# Mutations in a nanobody designed against a Tistrella peptidase S1

The surface that this nanobody covered on its target, peptidase S1 from Tistrella, was a patch of beta strands bordered by loops. The strands presented mostly small or nonpolar residues, including glycine, alanine, proline, valine and isoleucine, with a few aromatic and polar side chains nearby. All structures and binding outcomes described here were computer predictions based on a modelled interface, not measurements.

Target sequence: MFVGGCLMLCPQALAADPEGARMAAPHFGTVQLTSGFVQDPYPVGVIGGGTVPAADFVAGCPGFLGGDRPDLVLDFQAGNRPLHLYAVAASDTALVVGFPDGSWRCADDGAAGDRNPALTIDAPASGRYAIWLAGVERRDLPVPGAVIVSEVEPYR

Starting nanobody sequence: QVQLQESGGGLVQPGGSLRLSCAASGSTVSNNPVGWYRQAPGKQREPVAISLNPGNIVYAEPVKGRFTISRDNAQNKVYLQMNSLKPEDTAVYYCWLVDALRERASWGQGTQVTVSS

A model of the two together, with the target as the first chain:
């Protein structure tokens, strides 16, 4: 007698799927910017943090993020200026970014020696940037903050 | 220093309404992310309503259709209109703001909202 049971794998219990998350709709919206945008710096409020280790997305990256979808997506039309991405929060964070070419980067320290995580992309590609604000201090603690997009040098 | 001062909390019966106000000084409400969070006893502080940019607003699911966040740039204030209040809305409500130019986030001190018969 066959005992009916689910022999299907339960992939939901496995590790995060960074590529799937990179393509998912973001929690806090998609921002469309073209190089030379007038409101610069351009801040976007997010609530970061989550239960998935950021290291599952980028080896060595500290903190925890929402593993099912980005906090924010930037659809960027690049020009010939560097692009700066950084985060502001009241607690320690890391910035995790999935690039249009499918590569990943993590920043834990700020540009020019400040405490905010920051990435400078000297020759940015046009396309979709998937962005997370990872919470470093505690797993599954909401991390209020903002992701800031800028083509001017970081304040400092 | 950025300072945020909440007001407008109090005791209200279920189904009632309250309007919370947050006055900002040392930074501007216009063009900066602002929002409202709440913390019930024994729970973590949770987001309620976030104005990401002017015209782009996110509400927590339990409050959609009942709460409205708004800005008054001339008075440098943020509001939370709370309608159809329920006992589970009982919490301390906090205003927050990110000052993009100074790269700094700030919280207010909180205002108590109690929904009870």
């Amino acid at each position: 007698m066959f005992v009916g049971g689910c022999l299907m794998l339960c992939p939901q219990a496995l590790a995060a799927d960074p590529e799937g998350a990179r393509m998912a709709a973001p929690h806090f919206g998609t921002v469309q910017l073209t190089s030379g945008f007038v409101q610069d710096p351009y801040p976007v409020g997010v609530i970061g943090g989550g239960t998935v280790p950021a290291a599952d997305f980028v080896a060595g990256c500290p903190g925890f993020l929402g593993g099912d979808r980005p906090d924010l997506v930037l659809d960027f039309q690049a020009g010939n200026r560097p692009l700066h991405l950084y985060a502001v929060a009241a607690s320690d964070t890391a910035l995790v970014v999935g690039f249009p070419d499918g590569s990943w980067r993590c920043a834990d320290d700020g540009a020019a020696g400040d405490r905010n995580p920051a990435l400078t992309i000297d020759a940015p590609a046009s396309g979709r940037y998937a962005i997370w604000l990872a919470g470093v201090e505690r797993r599954d603690l909401p991390v209020p903050g903002a992701v800031i997009v800028s083509e001017v040098e970081p304040y400092r | 220093q950025v300072q945020l001062q909440e007001s407008g909390g109090g005791l209200v019966q279920p189904g009632g309404s309250l309007r919370l106000s947050c006055a900002a000084s040392g930074s501007t409400v216009s063009n900066n992310p602002v929002g409202w969070y709440r913390q019930a006893p024994g729970k973590q502080r949770e987001p309620v309503a976030i104005s990401l940019n002017p015209g782009n607003i996110v509400y927590a699911e339990p409050v959609k259709g009942r709460f409205t966040i708004s800005r008054d740039n001339a008075q440098n204030k943020v509001y939370l209109q709370m309608n159809s209040l329920k006992p589970e809305d009982t919490a301390v409500y906090y205003c927050w703001l990110v000052d993009a130019l100074r790269e700094r986030a700030s919280w207010g001190q909180g205002t108590q909202v109690t929904v009870s018969s």

Residue numbers run sequentially along each chain and follow no antibody scheme. The starting design met the target with its three variable loops, CDR1, CDR2 and CDR3, and with several framework residues. Each mutant was made from the working design, meaning the best one so far, and was compared with it.

1. The first mutation was N53D in CDR2, where the asparagine had rested against the target's Y42. The calculation disfavored it, and the starting sequence remained the working design. The aspartate found no lasting partner, although the binder's A100 gained a contact with the target's I148. Aspartate is about the size of asparagine but carries a charge, which may have made it less willing to give up water and lie against an aromatic ring.

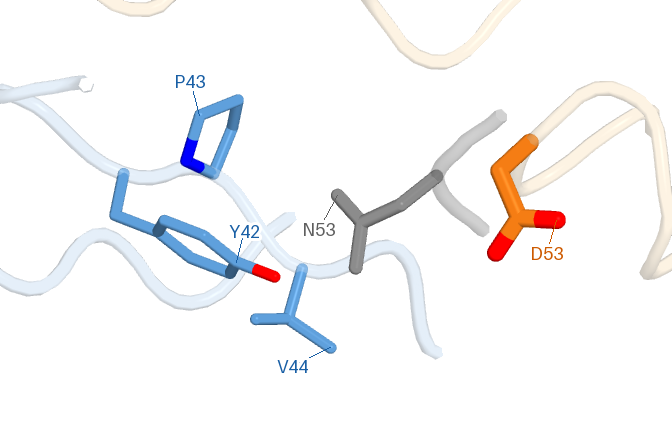
N53D is shown near Y42, P43 and V44, with the old side chain in gray, the new one in orange and these target residues in blue. Only one of the repeated predictions is pictured each time, with dashes for its possible hydrogen bonds; the text goes by what most predictions agree on, which may be fewer bonds.

2. The neighboring leucine in CDR2 lay against the target's F28 and G45, and L52V shortened it by one carbon. The modelled interface deteriorated, so leucine stayed. The mutant could not be placed reliably on the target, leaving its contacts unknown. Valine branches close to the backbone and plausibly lacked the reach to cover both the phenylalanine ring and the glycine.

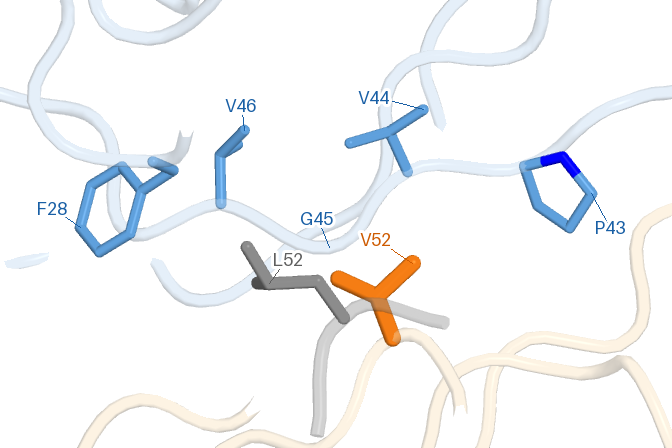
L52V is shown with the target's F28, V44, G45 and V46.

3. L52Y replaced the same leucine, the partner of the target's F28 and G45, with an aromatic ring bearing a hydroxyl group. This mutant was disfavored and set aside. No dependable arrangement of the complex emerged. Although tyrosine can pair well with phenylalanine, its long, rigid side chain may have fitted this space less well than leucine did.

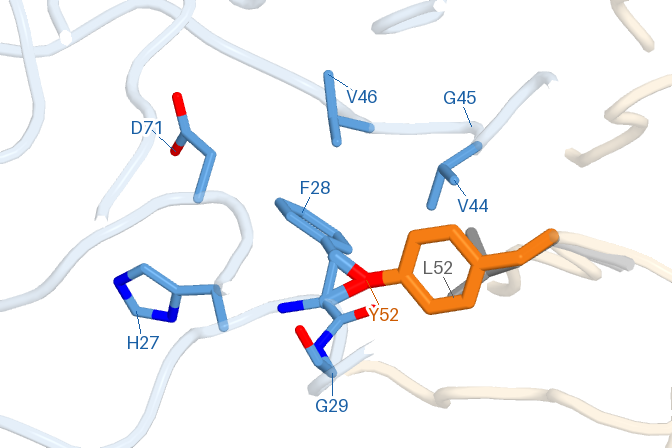
L52Y appears among target residues including H27, F28, G45 and D71.

4. With L52F, the leucine touching the target's F28 and G45 became a purely nonpolar ring. The modelled interface deteriorated, and the mutation was dropped. Phenylalanine touched the same two residues, so the contacts alone did not explain the result. Together with the tyrosine mutant, it suggested that a flat ring suited the site less well than leucine's branched tip, with or without a hydroxyl.

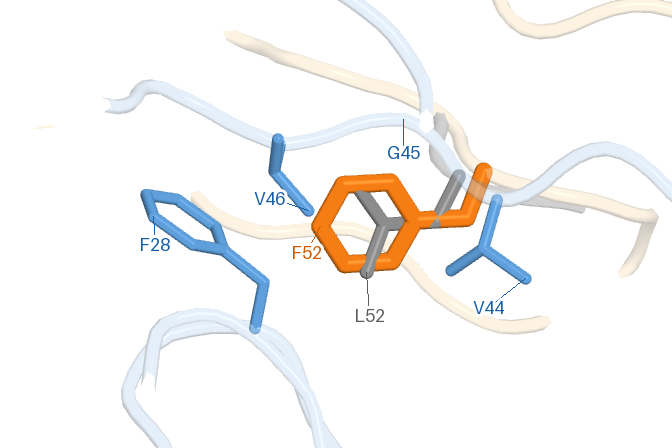
L52F is drawn beside F28, V44, G45 and V46 of the target.

5. In CDR1, P33G removed a proline that sat on the target's P43, V44 and G45. The calculation strongly disfavored the change, and the working design kept its proline. The mutant's position on the target was uncertain. Glycine has no side chain to lay on a strand and allows the backbone much more freedom, so lost packing and a looser loop could both have contributed.

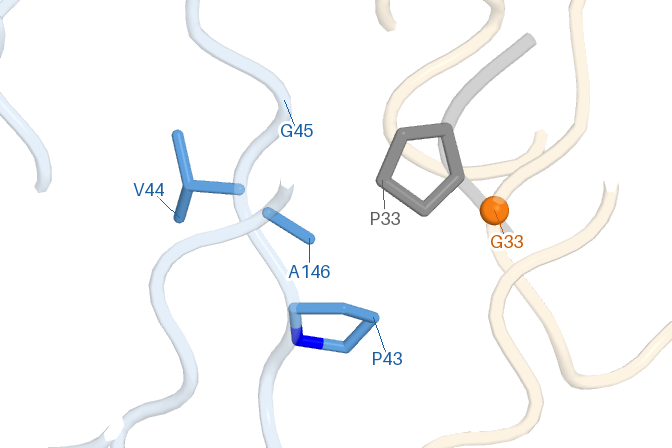
P33G is shown facing the target's P43, V44, G45 and A146.

6. R104Y exchanged a CDR3 arginine, which only grazed the target's V88, for tyrosine. A large deterioration of the modelled interface followed, and arginine was retained. There was no trustworthy complex to inspect, and so slight an original contact could hardly account for the loss. The arginine may have mattered indirectly, perhaps through the shape of CDR3.

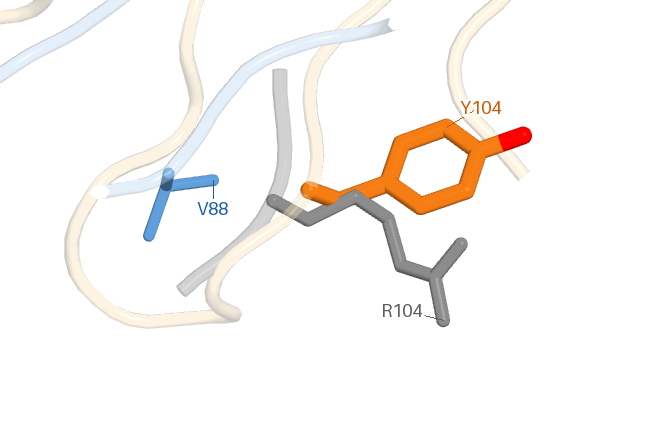
R104Y is shown next to the target's V88.

7. The binder's A100, also in CDR3, nestled against the target's P41 and P43. A100R gave it a long, positively charged side chain. This was heavily disfavored by the calculation and was not carried forward. The model did not settle on a placement for the mutant. A methyl group can sit closely against proline rings, whereas arginine probably needed more room and more polar surroundings than this spot offered.

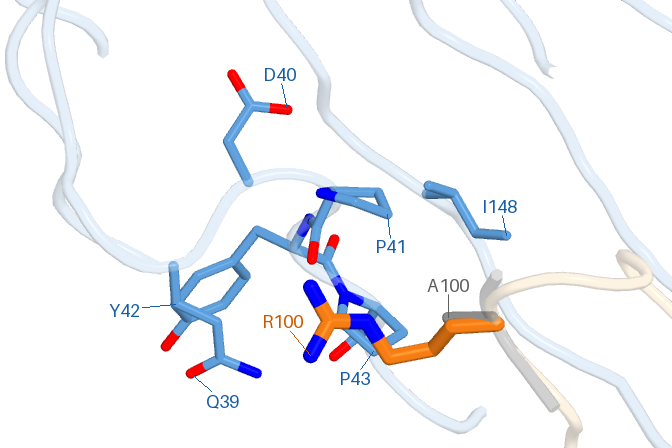
A100R, overlaid on the earlier design's pose, is shown near the target's Q39, P41, P43 and I148.

8. P33W put tryptophan in place of the CDR1 proline that lay along the target's P43, V44 and G45. The modelled interface deteriorated sharply, leaving the working design as it was. No contacts could be assigned with confidence. Since the binder approached the strand closely here, the bulky double ring may have held the two surfaces apart.

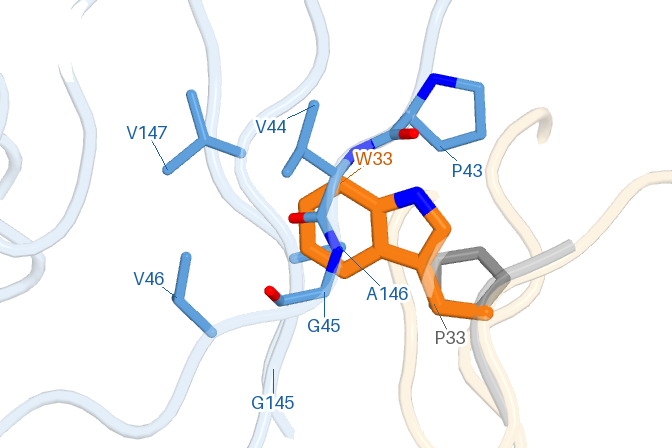
P33W, superimposed on the earlier design's pose, appears with target residues including P43, V44, G45 and A146.

9. V98L lengthened a CDR3 valine that was in contact with the target's V88 and A146. The calculation disfavored the mutant, so valine remained. Its placement was too uncertain to show what the leucine touched. Both side chains are nonpolar, which pointed to size or branching as the likely problem. Valine also suits an extended backbone especially well.

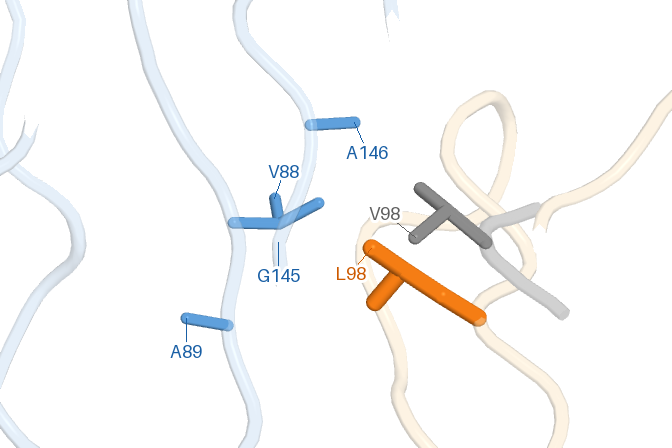
V98L is drawn with the target's V88, A89, G145 and A146.

10. At the base of CDR3, a tryptophan lay over the target's G145, and W96K turned it into lysine. The modelled interface deteriorated greatly, and the mutation was discarded. The prediction gave no reliable geometry for the complex. A glycine leaves the target's backbone exposed for a broad ring to cover, and a thin, charged lysine was probably a poor substitute on so nonpolar a surface.

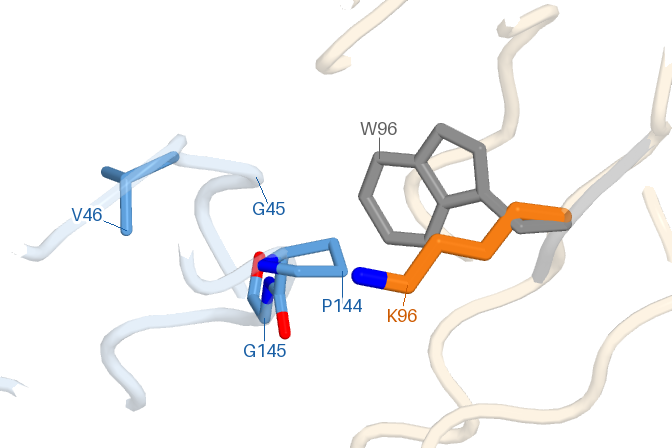
W96K, laid onto the earlier design's pose, is shown with G45, V46, P144 and G145 of the target.

11. E103Q removed a negative charge from CDR3 while nearly preserving the side chain's shape. The glutamate had leaned on the target's Y86 and formed hydrogen bonds with Y86, N116 and the backbone of Y155. The calculation strongly favored this mutant, which became the working design. Glutamine lay against the target's Y86 and I148 and used its own backbone to hydrogen-bond with N116. Elsewhere, the binder's Y37 and W96 gained contacts with the target's A90, and its R102 met the target's Y155. Burying a carboxylate may have cost more than its hydrogen bonds repaid, and replacing it appeared to let a wider area of the binder settle.

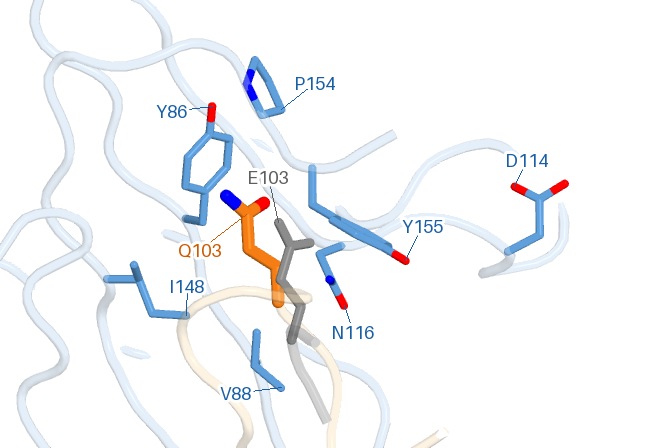
E103Q is shown among the target's Y86, N116, I148 and Y155.

12. Q103R then replaced that glutamine, which touched the target's Y86, I148 and N116, with the longer, positively charged arginine. The modelled interface improved, and R103 passed into the working design. Arginine preserved the contacts with Y86 and I148 and the backbone hydrogen bond to N116. It also reached the target's P41 and P154, and formed hydrogen bonds with S150 and the backbone of V152. No salt bridge appeared, so the gain probably came from reach: a long stem lay along nonpolar residues and carried hydrogen-bond donors to acceptors beyond them.

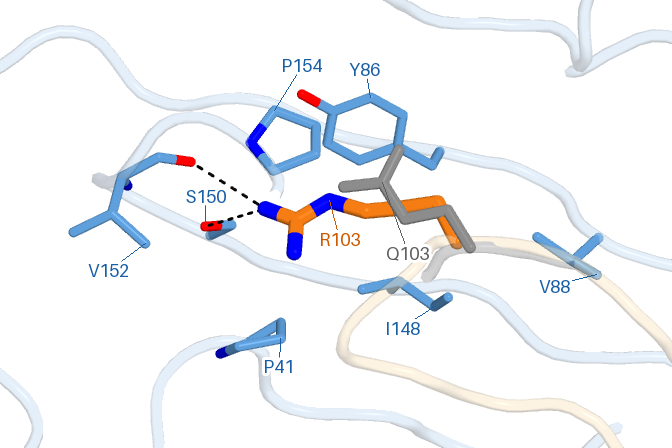
Q103R is shown with the target's P41, Y86, I148, S150, V152 and P154.

13. By this stage the binder's P33 only brushed the target's P43, G45 and A146. P33V exchanged it for valine, a nonpolar residue of similar size. The mutant was favored by the calculation, and the working design now carried both V33 and R103. Valine made only glancing contact with the target's G45, G145 and A146, while the binder's W96 lost its contact with G145, so the contacts offered no clear explanation. Unlike glycine or tryptophan, valine may have supplied suitable bulk while easing proline's constraint on the backbone, though those two had been tried before position 103 changed.

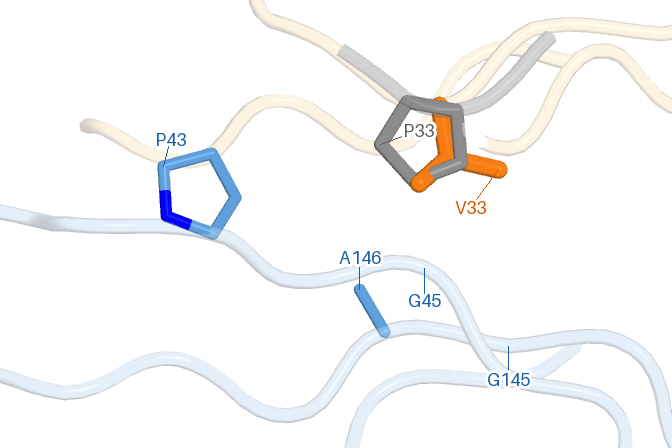
P33V appears opposite the target's P43, G45, G145 and A146.

14. A100G removed the methyl group from the CDR3 alanine, which in this working design rested on the target's P43. The modelled interface deteriorated severely, and alanine was kept. Where the mutant sat could not be established. Even this small side chain may have filled a gap that mattered, and glycine could also have made the loop too flexible to hold its shape.

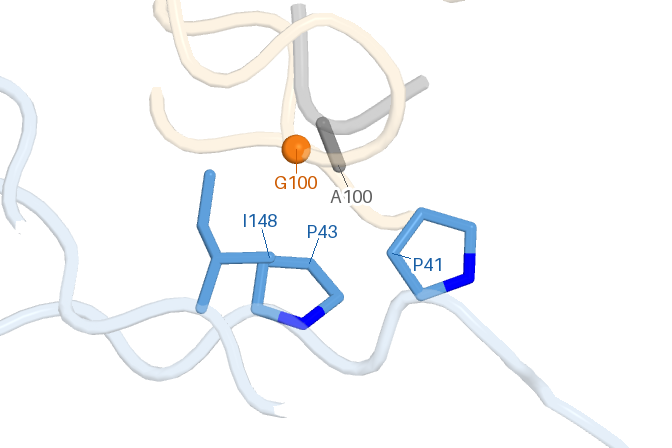
A100G, overlaid on the earlier design's pose, is drawn near the target's P41, P43 and I148.

15. The binder's L52 now spanned the target's F28, G45, V46 and I47, and L52T made it shorter and polar. The calculation disfavored this mutation, so it was not adopted. Threonine formed a hydrogen bond with the backbone of G45, and the nanobody shifted. Its V33 came onto the target's P43, V44 and G45, but its Y37 left the target's A90, and its P47 and I50 left P144. The new bond and contacts apparently did not make up for the lost nonpolar packing. As with valine, the side chain may simply have been too short.

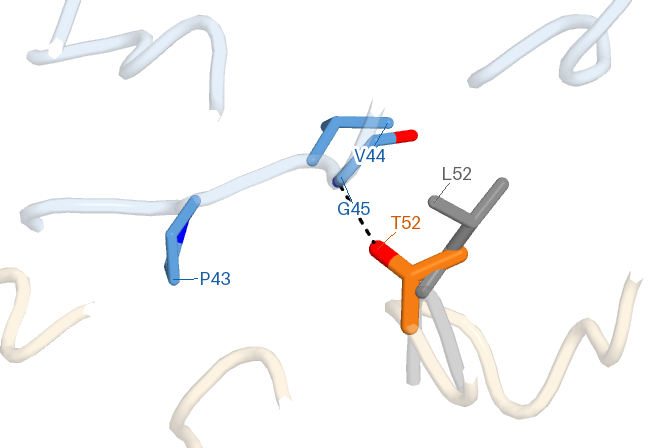
L52T is shown with the target's P43, V44 and G45, with the old binder laid onto the new pose.

16. P54A changed a CDR2 proline that had no persistent contact with the target. The modelled interface was essentially unchanged, and the working design retained proline. Alanine likewise found no steady partner. The binder's N53 gained hydrogen bonds to the target's backbone at P43 and G45, while its L52 lost touch with the target's I47. These small adjustments may have cancelled out.

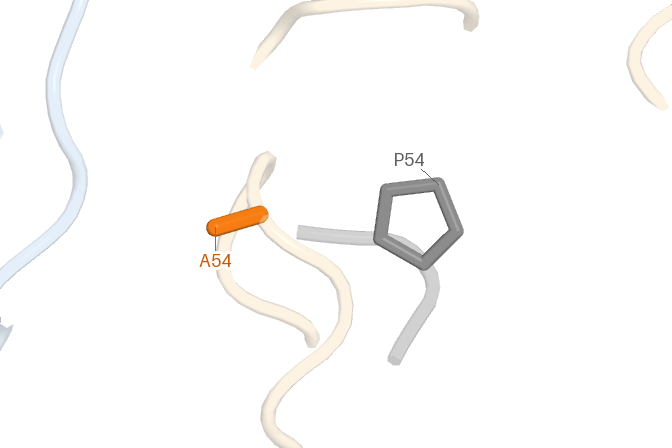
P54A is shown with the old binder laid onto the new pose and no target residue close enough to draw.

17. In CDR3, L101R substituted arginine for a leucine lying against the target's P41 and Y155. The calculation neither favored nor disfavored it appreciably, so leucine stayed. Arginine maintained both contacts and added a hydrogen bond between its backbone and that of Y155. Its hydrocarbon stem could probably stand in for leucine, with the charged end left in water.

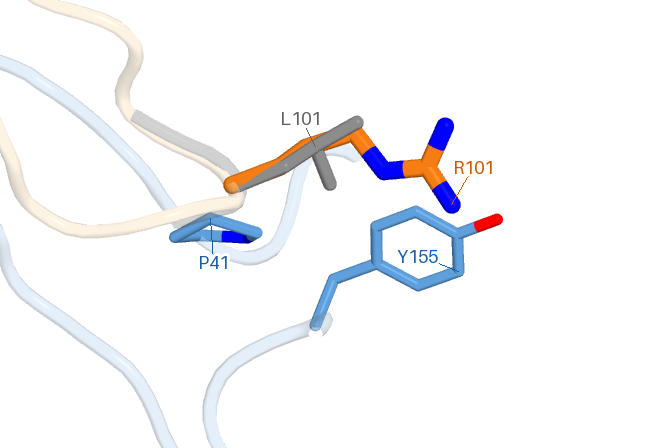
L101R is drawn beside the target's P41 and Y155.

18. A100L placed a larger nonpolar side chain where the binder's alanine met the target's P43. This mutant was strongly disfavored and was not kept. It yielded no credible placement from which to read contacts. With arginine and glycine also heavily disfavored, the simplest inference was that this position needed a side chain but had room for little more than a methyl group.

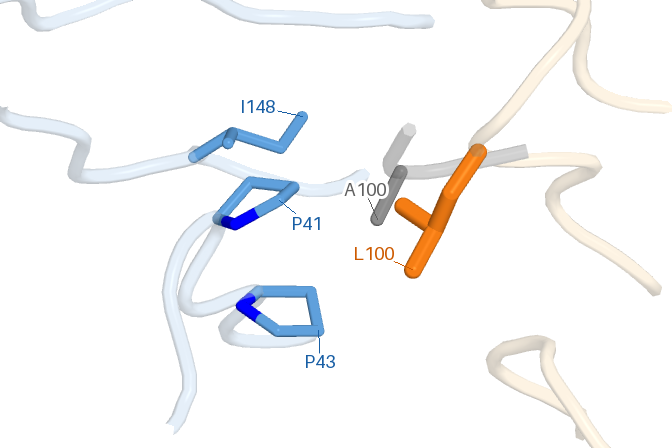
A100L, superimposed on the earlier design's pose, appears with the target's P41, P43 and I148.

The best design overall was the one reached with mutant 13. It differed from the start by P33V and E103R, the latter by way of glutamine. Its modelled interface was greatly improved over that of the starting design and was predicted with confidence.

Final nanobody sequence: QVQLQESGGGLVQPGGSLRLSCAASGSTVSNNVVGWYRQAPGKQREPVAISLNPGNIVYAEPVKGRFTISRDNAQNKVYLQMNSLKPEDTAVYYCWLVDALRRRASWGQGTQVTVSS

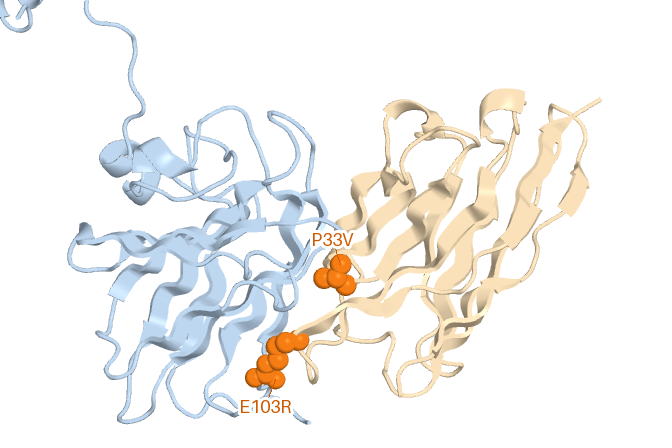
The whole final complex is shown with the target in pale blue, the binder in pale orange and the side chains that differ from the start as orange spheres.

Against this target, the predictions favored a closely fitted nonpolar face with one long side chain reaching toward hydrogen-bond partners. That side chain was the binder's R103, which ran along the target's P41, Y86, I148 and P154 and bonded to S150 and the backbone of V152. Arginine was preferred to glutamine there, and glutamine was much preferred to glutamate.

Elsewhere in CDR3, the calculation favored a broad tryptophan at 96 against the target's A89, A90 and P144, a compact valine at 98 against V88 and A146, and an alanine at 100 against P43. In CDR2, leucine at 52 covered the target's F28 and G45 to I47, and it outranked every shorter or aromatic replacement tried. In CDR1, valine was preferred at 33 despite its light contact. The binder's Y37 and W107 on the target's A90, its P47 and I50 on P144, and its V58 on I47 completed the interface, though none of these was varied.

The changes to avoid, according to the predictions, were glycine or large residues at binder positions 33 and 100, negative charge at 53 or 103, lysine at 96, leucine at 98 and tyrosine in place of R104. Positions 54 and 101 each tolerated the one substitution tried. Across the nonpolar face, predicted binding seemed to depend more on matching each side chain to the available space than on adding hydrophobic bulk.